# Mutating a minibinder against photoactive yellow protein

The target is bacterial photoactive yellow protein.

Target sequence: MSNDDDNPLGFSQVSLMELDCLDPATRNALPYGIVGLSADGFVEVYNDTESRLAGLSQDSVIGTHYFSTTAQCMNNFMVAQHFEDEATLDLTIDYVLTLRMRPTPVRLRLLKGSGSPRDYILIQRL

Starting binder sequence: MDYEKMLNYIKKLAKKPGEVNPESIFSDVANMINDHKPGDKEYIKYLKEIIKIVEDLAEKTGDEDFKYILKVAKKELEEVESQ

Computed backbone of the complex, before any changes:
């Protein structure tokens, strides 16, 4: 377990620009989930950490519309609405995922940049 | 937590009960319970409002997942009213 303050790729420290530039091996080794979305909400990045912890293969998730398929439990005013309503976003919230009706406490970081090619959701299980 | 925004969103979804995904409603309930702070005078009021909506969803759909959400929310109401 690394200290986020001392790690430039830590959950709280990593930037949207850095996420866009991470190689797949580095992205897959991070201890938190990374979901990268197109402007239309389709999954382009689904790292190994999230795939393993959510119990969903990358093949089944990449290319699907995230909030309407995999992540119905985030399709609400607390998460999905932020991406629709705001041109830029860097918001960290305490949250309870309910994937497959199983409550799982997490910390979410919602990232959107004006003109960026991807939005991101970072998921840290607690 | 903005309970009014939460309720408005839930009420909008509940207009089409067969199209509501239980995971979305459970997320609202689970996050409401997790976010609860002592001294929140509106908590019990809004929890009761959500219970009414989930009861209606469970009745109209027959979906066991809504019945489960209802059980969770009612247990929470019992716990907070006993304090």

All structures and binding outcomes described here are computed predictions, not measurements.

## Round 1: S27F

With S27F, the modelled interface deteriorates sharply. In the starting design, Ser27 on binder helix 2 sits against target Cys73 and hydrogen-bonds to its backbone, as well as to target Asn76 and Tyr95. With phenylalanine there, the binder cannot be placed reliably, probably because the ring has no room. The starting design remains the baseline.

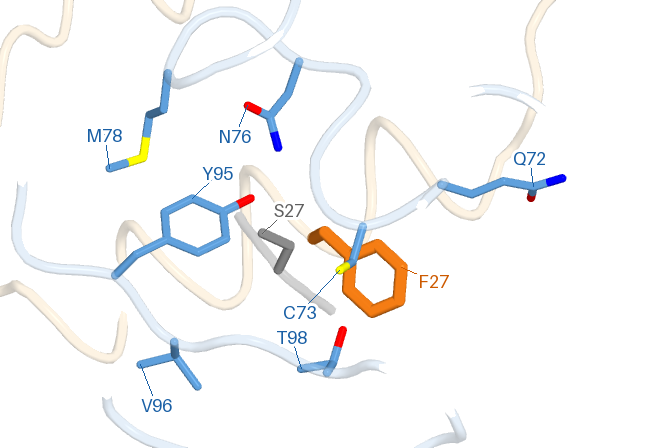
S27F near target Cys73, Asn76 and Tyr95, with the old side chain gray, the new one orange and target residues blue. The close-ups each come from a single predicted structure, whose polar contacts are dashed; the text follows the consensus of the predictions, so the two can differ.

## Round 2: A30M

A30M improves the modelled interface. Ala30, further along binder helix 2, reaches only target Val96, whereas methionine also extends to Thr98 and Pro103. Its flexible, nonpolar chain plausibly covers surface that a methyl group leaves open. Binder Met1 also picks up target Phe77, and A30M joins the baseline.

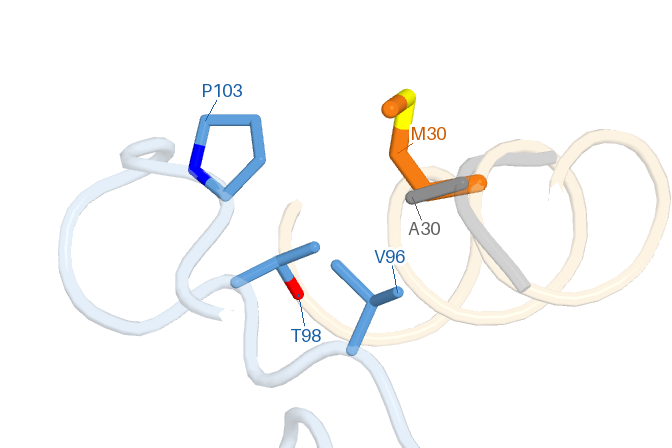
A30M beside target Val96, Thr98 and Pro103.

## Round 3: E23D/D65F

The pair E23D/D65F brings a large deterioration in the modelled interface. Shortening binder Glu23 gives up the target loop at Thr98, Leu99 and Arg100, leaving aspartate against Gln72 and Cys73. On binder helix 4, Phe65 still meets target Met101, while Tyr68 replaces Ile69 against that residue. This round cannot divide the blame, and neither mutation is kept.

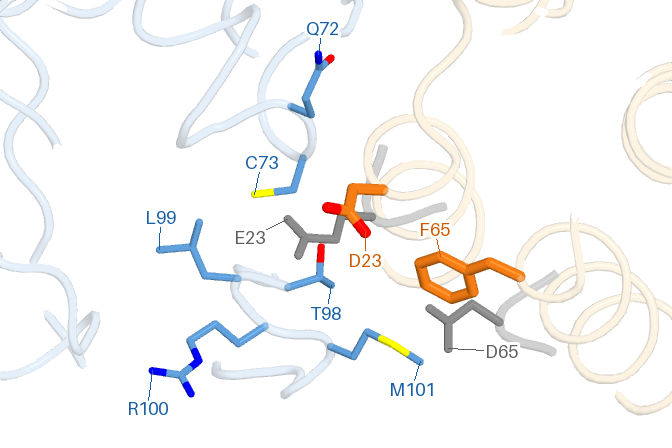
E23D/D65F with target Gln72, Cys73 and Thr98 through Met101.

## Round 4: F26G

The modelled interface deteriorates badly with F26G. The binder's Phe26 ring lies across target Thr98, Met101 and Pro103, while glycine only grazes Met101. Binder Glu23 and Met30 lose contacts too. Removing the ring likely leaves a cavity, and glycine may also loosen helix 2, so Phe26 stays.

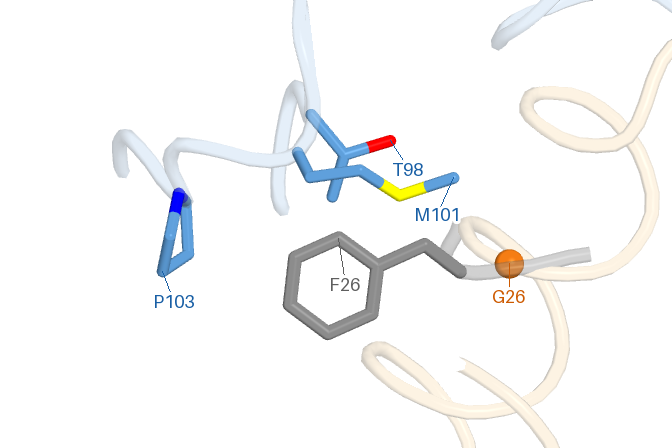
F26G facing target Thr98, Met101 and Pro103.

## Round 5: M6S/F26L

M6S/F26L leaves the modelled interface essentially unchanged. Binder Leu26 reaches the same target residues as phenylalanine, suggesting that this site needs hydrophobic bulk more than aromaticity. On binder helix 1, Ser6 keeps little of methionine's contact with target Phe77. The two effects could mask each other, and the baseline takes neither mutation.

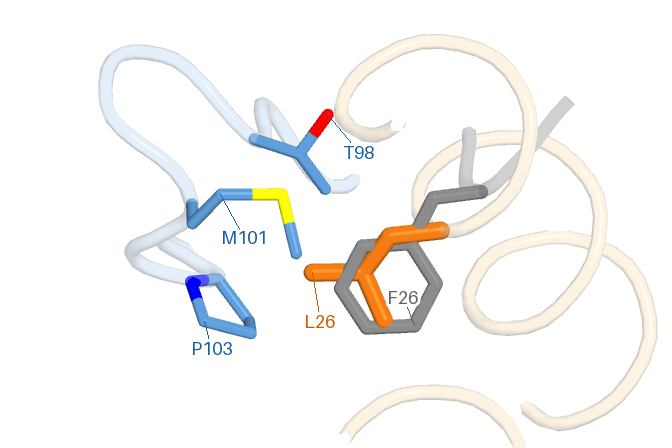
F26L against target Thr98, Met101 and Pro103.

## Round 6: Y9E/N21S

With Y9E/N21S, the modelled interface improves. Tyr9 on binder helix 1 touches target Asn75, Asn76, Phe77 and Gln81; glutamate has a smaller footprint, staying against Asn76 and trading a hydrogen bond to Asn75 for one to the Phe77 backbone. A carboxylate is well suited to accept a bond from a backbone amide.

In a binder loop, Ser21 keeps asparagine's contact with target Gln72, and nearby binder Ser24 shifts its hydrogen bond from the backbone of target Asn75 to that of Gln72. Both mutations enter the baseline, though neither can be credited alone.

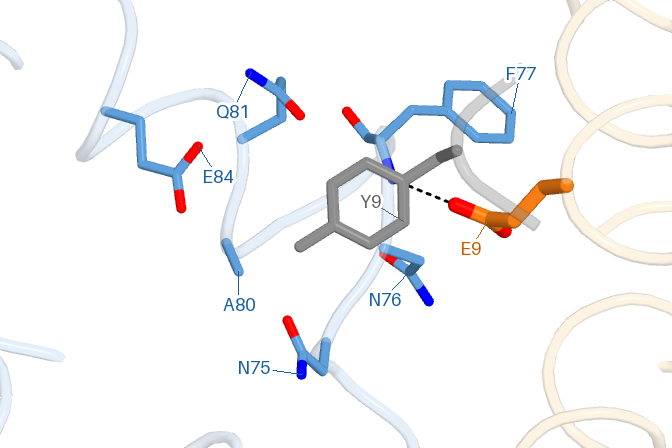
Y9E alongside target Asn75, Asn76, Phe77 and Gln81.

## Round 7: N31M

N31M makes no appreciable difference to the modelled interface. At this helix 2 position, both side chains rest against target Met78, Tyr95 and Val96. Methionine forfeits asparagine's hydrogen bond to the Val96 backbone, but binder Ser27 gains one there, which may compensate. The baseline retains Asn31.

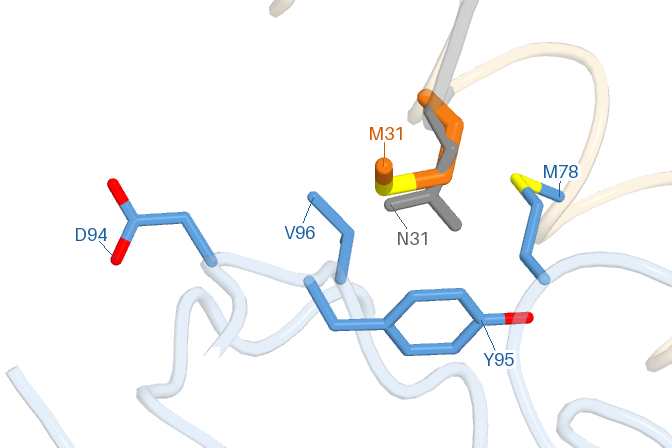
N31M among target Met78, Tyr95 and Val96.

## Round 8: E9F/M30A

Under E9F/M30A, the modelled interface deteriorates steeply. Binder Phe9 recovers a tyrosine-like footprint but lacks the hydrogen bond to the backbone of target Phe77. Binder Ala30 lets go of target Thr98 and Pro103. Since this undoes the gain of round 2, M30A probably accounts for some of the loss. Both mutations are dropped.

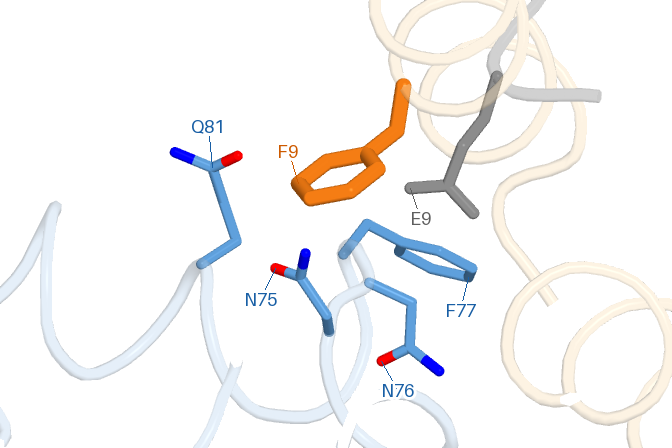
E9F next to target Asn75, Asn76, Phe77 and Gln81.

## Round 9: E23D

With E23D alone, the modelled interface holds steady. The binder backbone here still hydrogen-bonds to target Thr98, and the shorter acid bonds to the backbone of target Met101 instead of Arg100. That points to D65F, or the combination, as the trouble in round 3, although the baseline has since changed. Glu23 is retained.

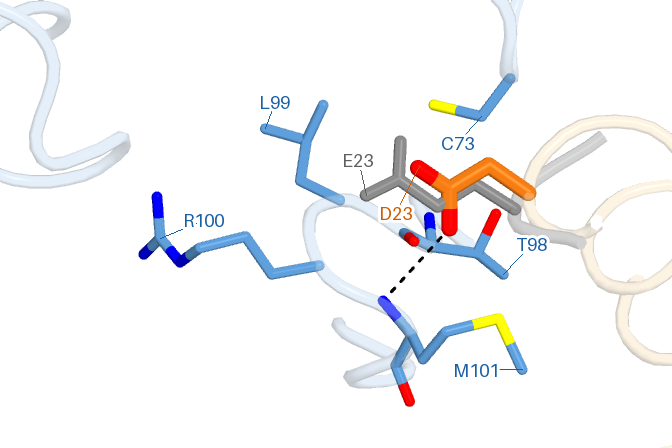
E23D by the target loop from Thr98 to Met101.

## Round 10: E23F

E23F makes the modelled interface deteriorate severely and is discarded. The ring lies against target Arg100 and Met101, and the binder's backbone bond to target Thr98 survives. Phenylalanine cannot reproduce glutamate's hydrogen bond to the Arg100 backbone, however, and may be covering polar groups without offering them a partner.

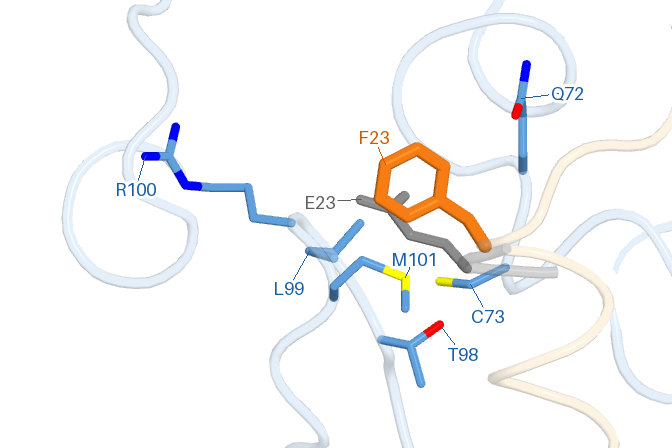
E23F with target Thr98, Leu99, Arg100 and Met101.

## Round 11: E23R

The modelled interface deteriorates with E23R, so the baseline stands. Arginine hydrogen-bonds to target Gln72 and still touches Met101, but loses Leu99 and the bond to the Arg100 backbone. Among the side chains tried here, only the acids bond to that loop's backbone, a likely reason they fare best on this baseline.

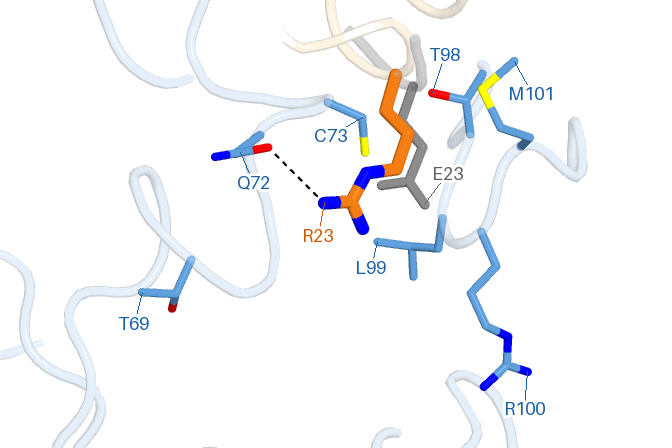
E23R with target Gln72 and Thr98 through Met101.

## Round 12: S24Y/D65Y

S24Y/D65Y causes a major deterioration of the modelled interface and is not kept. In the baseline, binder Ser24 hydrogen-bonds to the backbone of target Gln72, and binder Asp65 touches target Met101. The variant has no dependable docked arrangement, so there are no new contacts to interpret. Crowding at position 24 is plausible, but an aromatic residue at 65 also features in round 3.

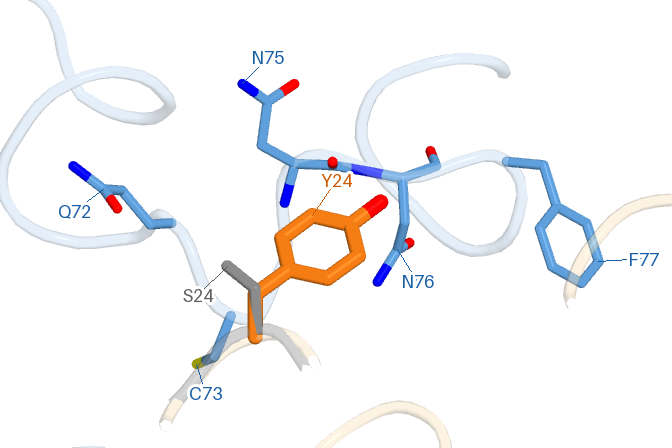
S24Y, laid onto the earlier design's pose, near target Gln72, Cys73 and Asn75.

## Round 13: D2Y

After D2Y, the modelled interface is about the same. Asp2, in the binder's N-terminal loop, only brushes target Phe77, while tyrosine settles against both Phe77 and Met78. Extra contact from a potentially mobile chain end may be worth little, and the mutation is not carried forward.

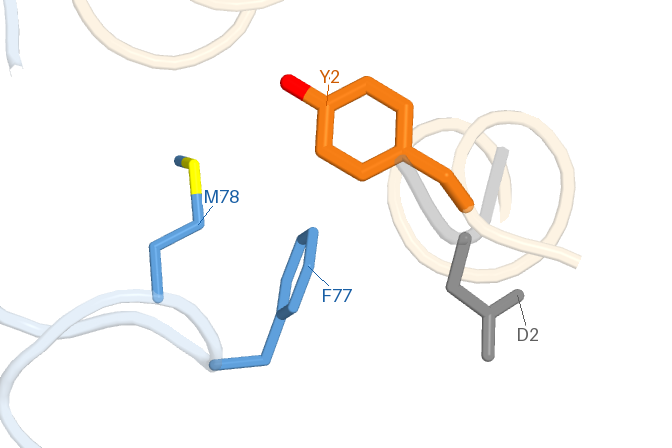
D2Y beside target Phe77 and Met78.

## Round 14: P22I/N31I

The modelled interface deteriorates greatly with P22I/N31I. Binder Ile22 still touches target Met101, and binder Ile31 keeps asparagine's neighbours without its hydrogen bond. Elsewhere, binder Met6 leaves target Phe77 and Met78, and binder Ser27 loses its bond to target Tyr95.

N31M sheds the same Asn31 bond harmlessly, so likelier causes are isoleucine's branched shape or the loss of proline near the start of helix 2. Neither mutation is kept.

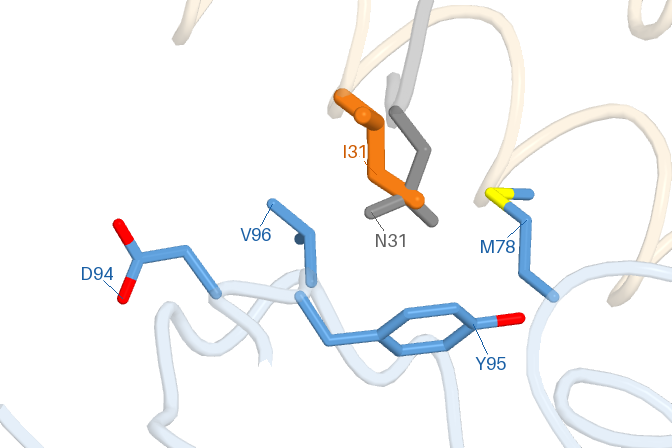
N31I among target Met78, Tyr95 and Val96.

## Round 15: S21H/F26P

With S21H/F26P, the modelled interface deteriorates heavily, leaving the baseline as it is. Binder His21 stays on target Gln72, but Pro26 has no lasting contact with the target, and binder Glu23 loses its backbone bond to target Thr98. Proline is the stronger suspect, as it removes the ring and tends to distort a helix, though its effect is not isolated.

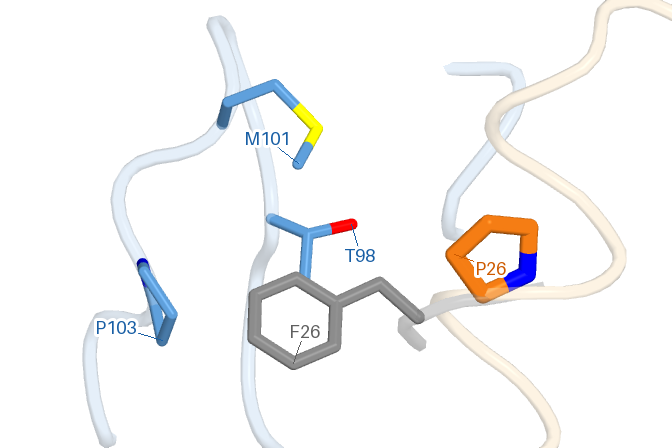
F26P opposite target Thr98, Met101 and Pro103.

## Round 16: M1W

M1W leaves the modelled interface much as it is. Binder Met1 scarcely reaches target Met78, whereas tryptophan leans on both Phe77 and Met78. Binder Met6 loses its own contact with Met78, so the ring may simply be exchanging one contact for another. Met1 stays in the baseline.

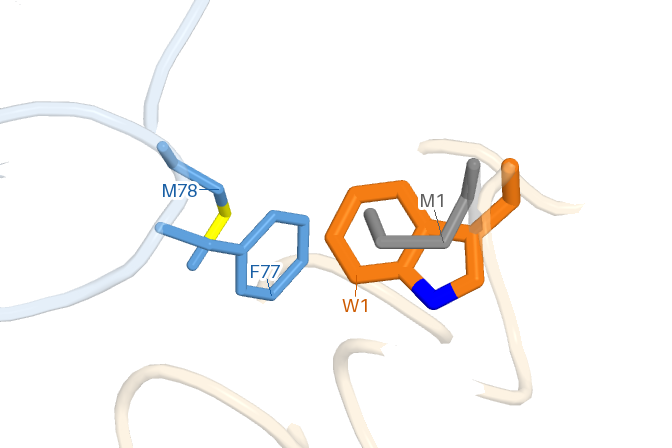
M1W near target Phe77 and Met78.

## Round 17: S27A

S27A improves the modelled interface and joins the baseline. Alanine stays against target Cys73 and Thr98 while giving up serine's hydrogen bonds to Tyr95 and the Cys73 backbone. The contacts alone do not explain the gain. Perhaps those bonds fail to repay the cost of stripping water from a hydroxyl, and a methyl group suits a space too tight for phenylalanine.

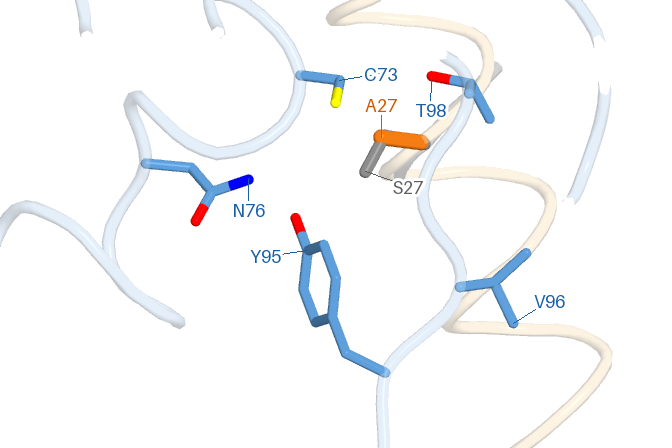
S27A with target Cys73, Tyr95 and Thr98.

## The resulting design: Y9E/N21S/S27A/A30M

The best design carries Y9E/N21S/S27A/A30M, and its modelled interface is confidently predicted and greatly improved over the start.

Final binder sequence: MDYEKMLNEIKKLAKKPGEVSPESIFADVMNMINDHKPGDKEYIKYLKEIIKIVEDLAEKTGDEDFKYILKVAKKELEEVESQ

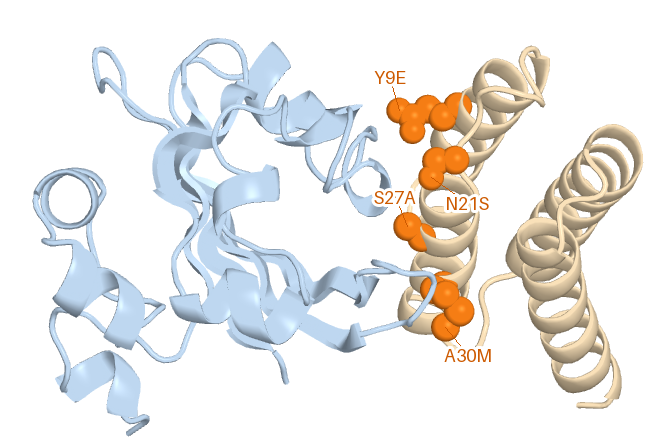
The whole final complex, with the target pale blue, the binder pale orange and side chains that differ from the start as orange spheres.

## What this target wants from a binder

The predictions favor an interface carried by binder helix 2, set against target Gln72, Cys73 and the stretch from Tyr95 to Pro103. On the binder, they favor a substantial hydrophobic residue at 26 (phenylalanine, with leucine apparently tolerated), a small one at 27 and methionine's longer reach at 30. Position 23 does best with an acid that bonds to the target loop's backbone, while 31 accepts asparagine or methionine. Binder Glu9, by target Phe77, and binder Ser21, by target Gln72, are favored as a pair.

The predictions disfavor phenylalanine at binder position 27, glycine at 26, and phenylalanine or arginine at 23. Proline at 26, aromatics at 24 or 65, and isoleucine at 22 or 31 are suspect, though seen only in double mutations. Aromatics at the binder's N-terminus add contact with target Phe77 and Met78 but bring no predicted gain in binding.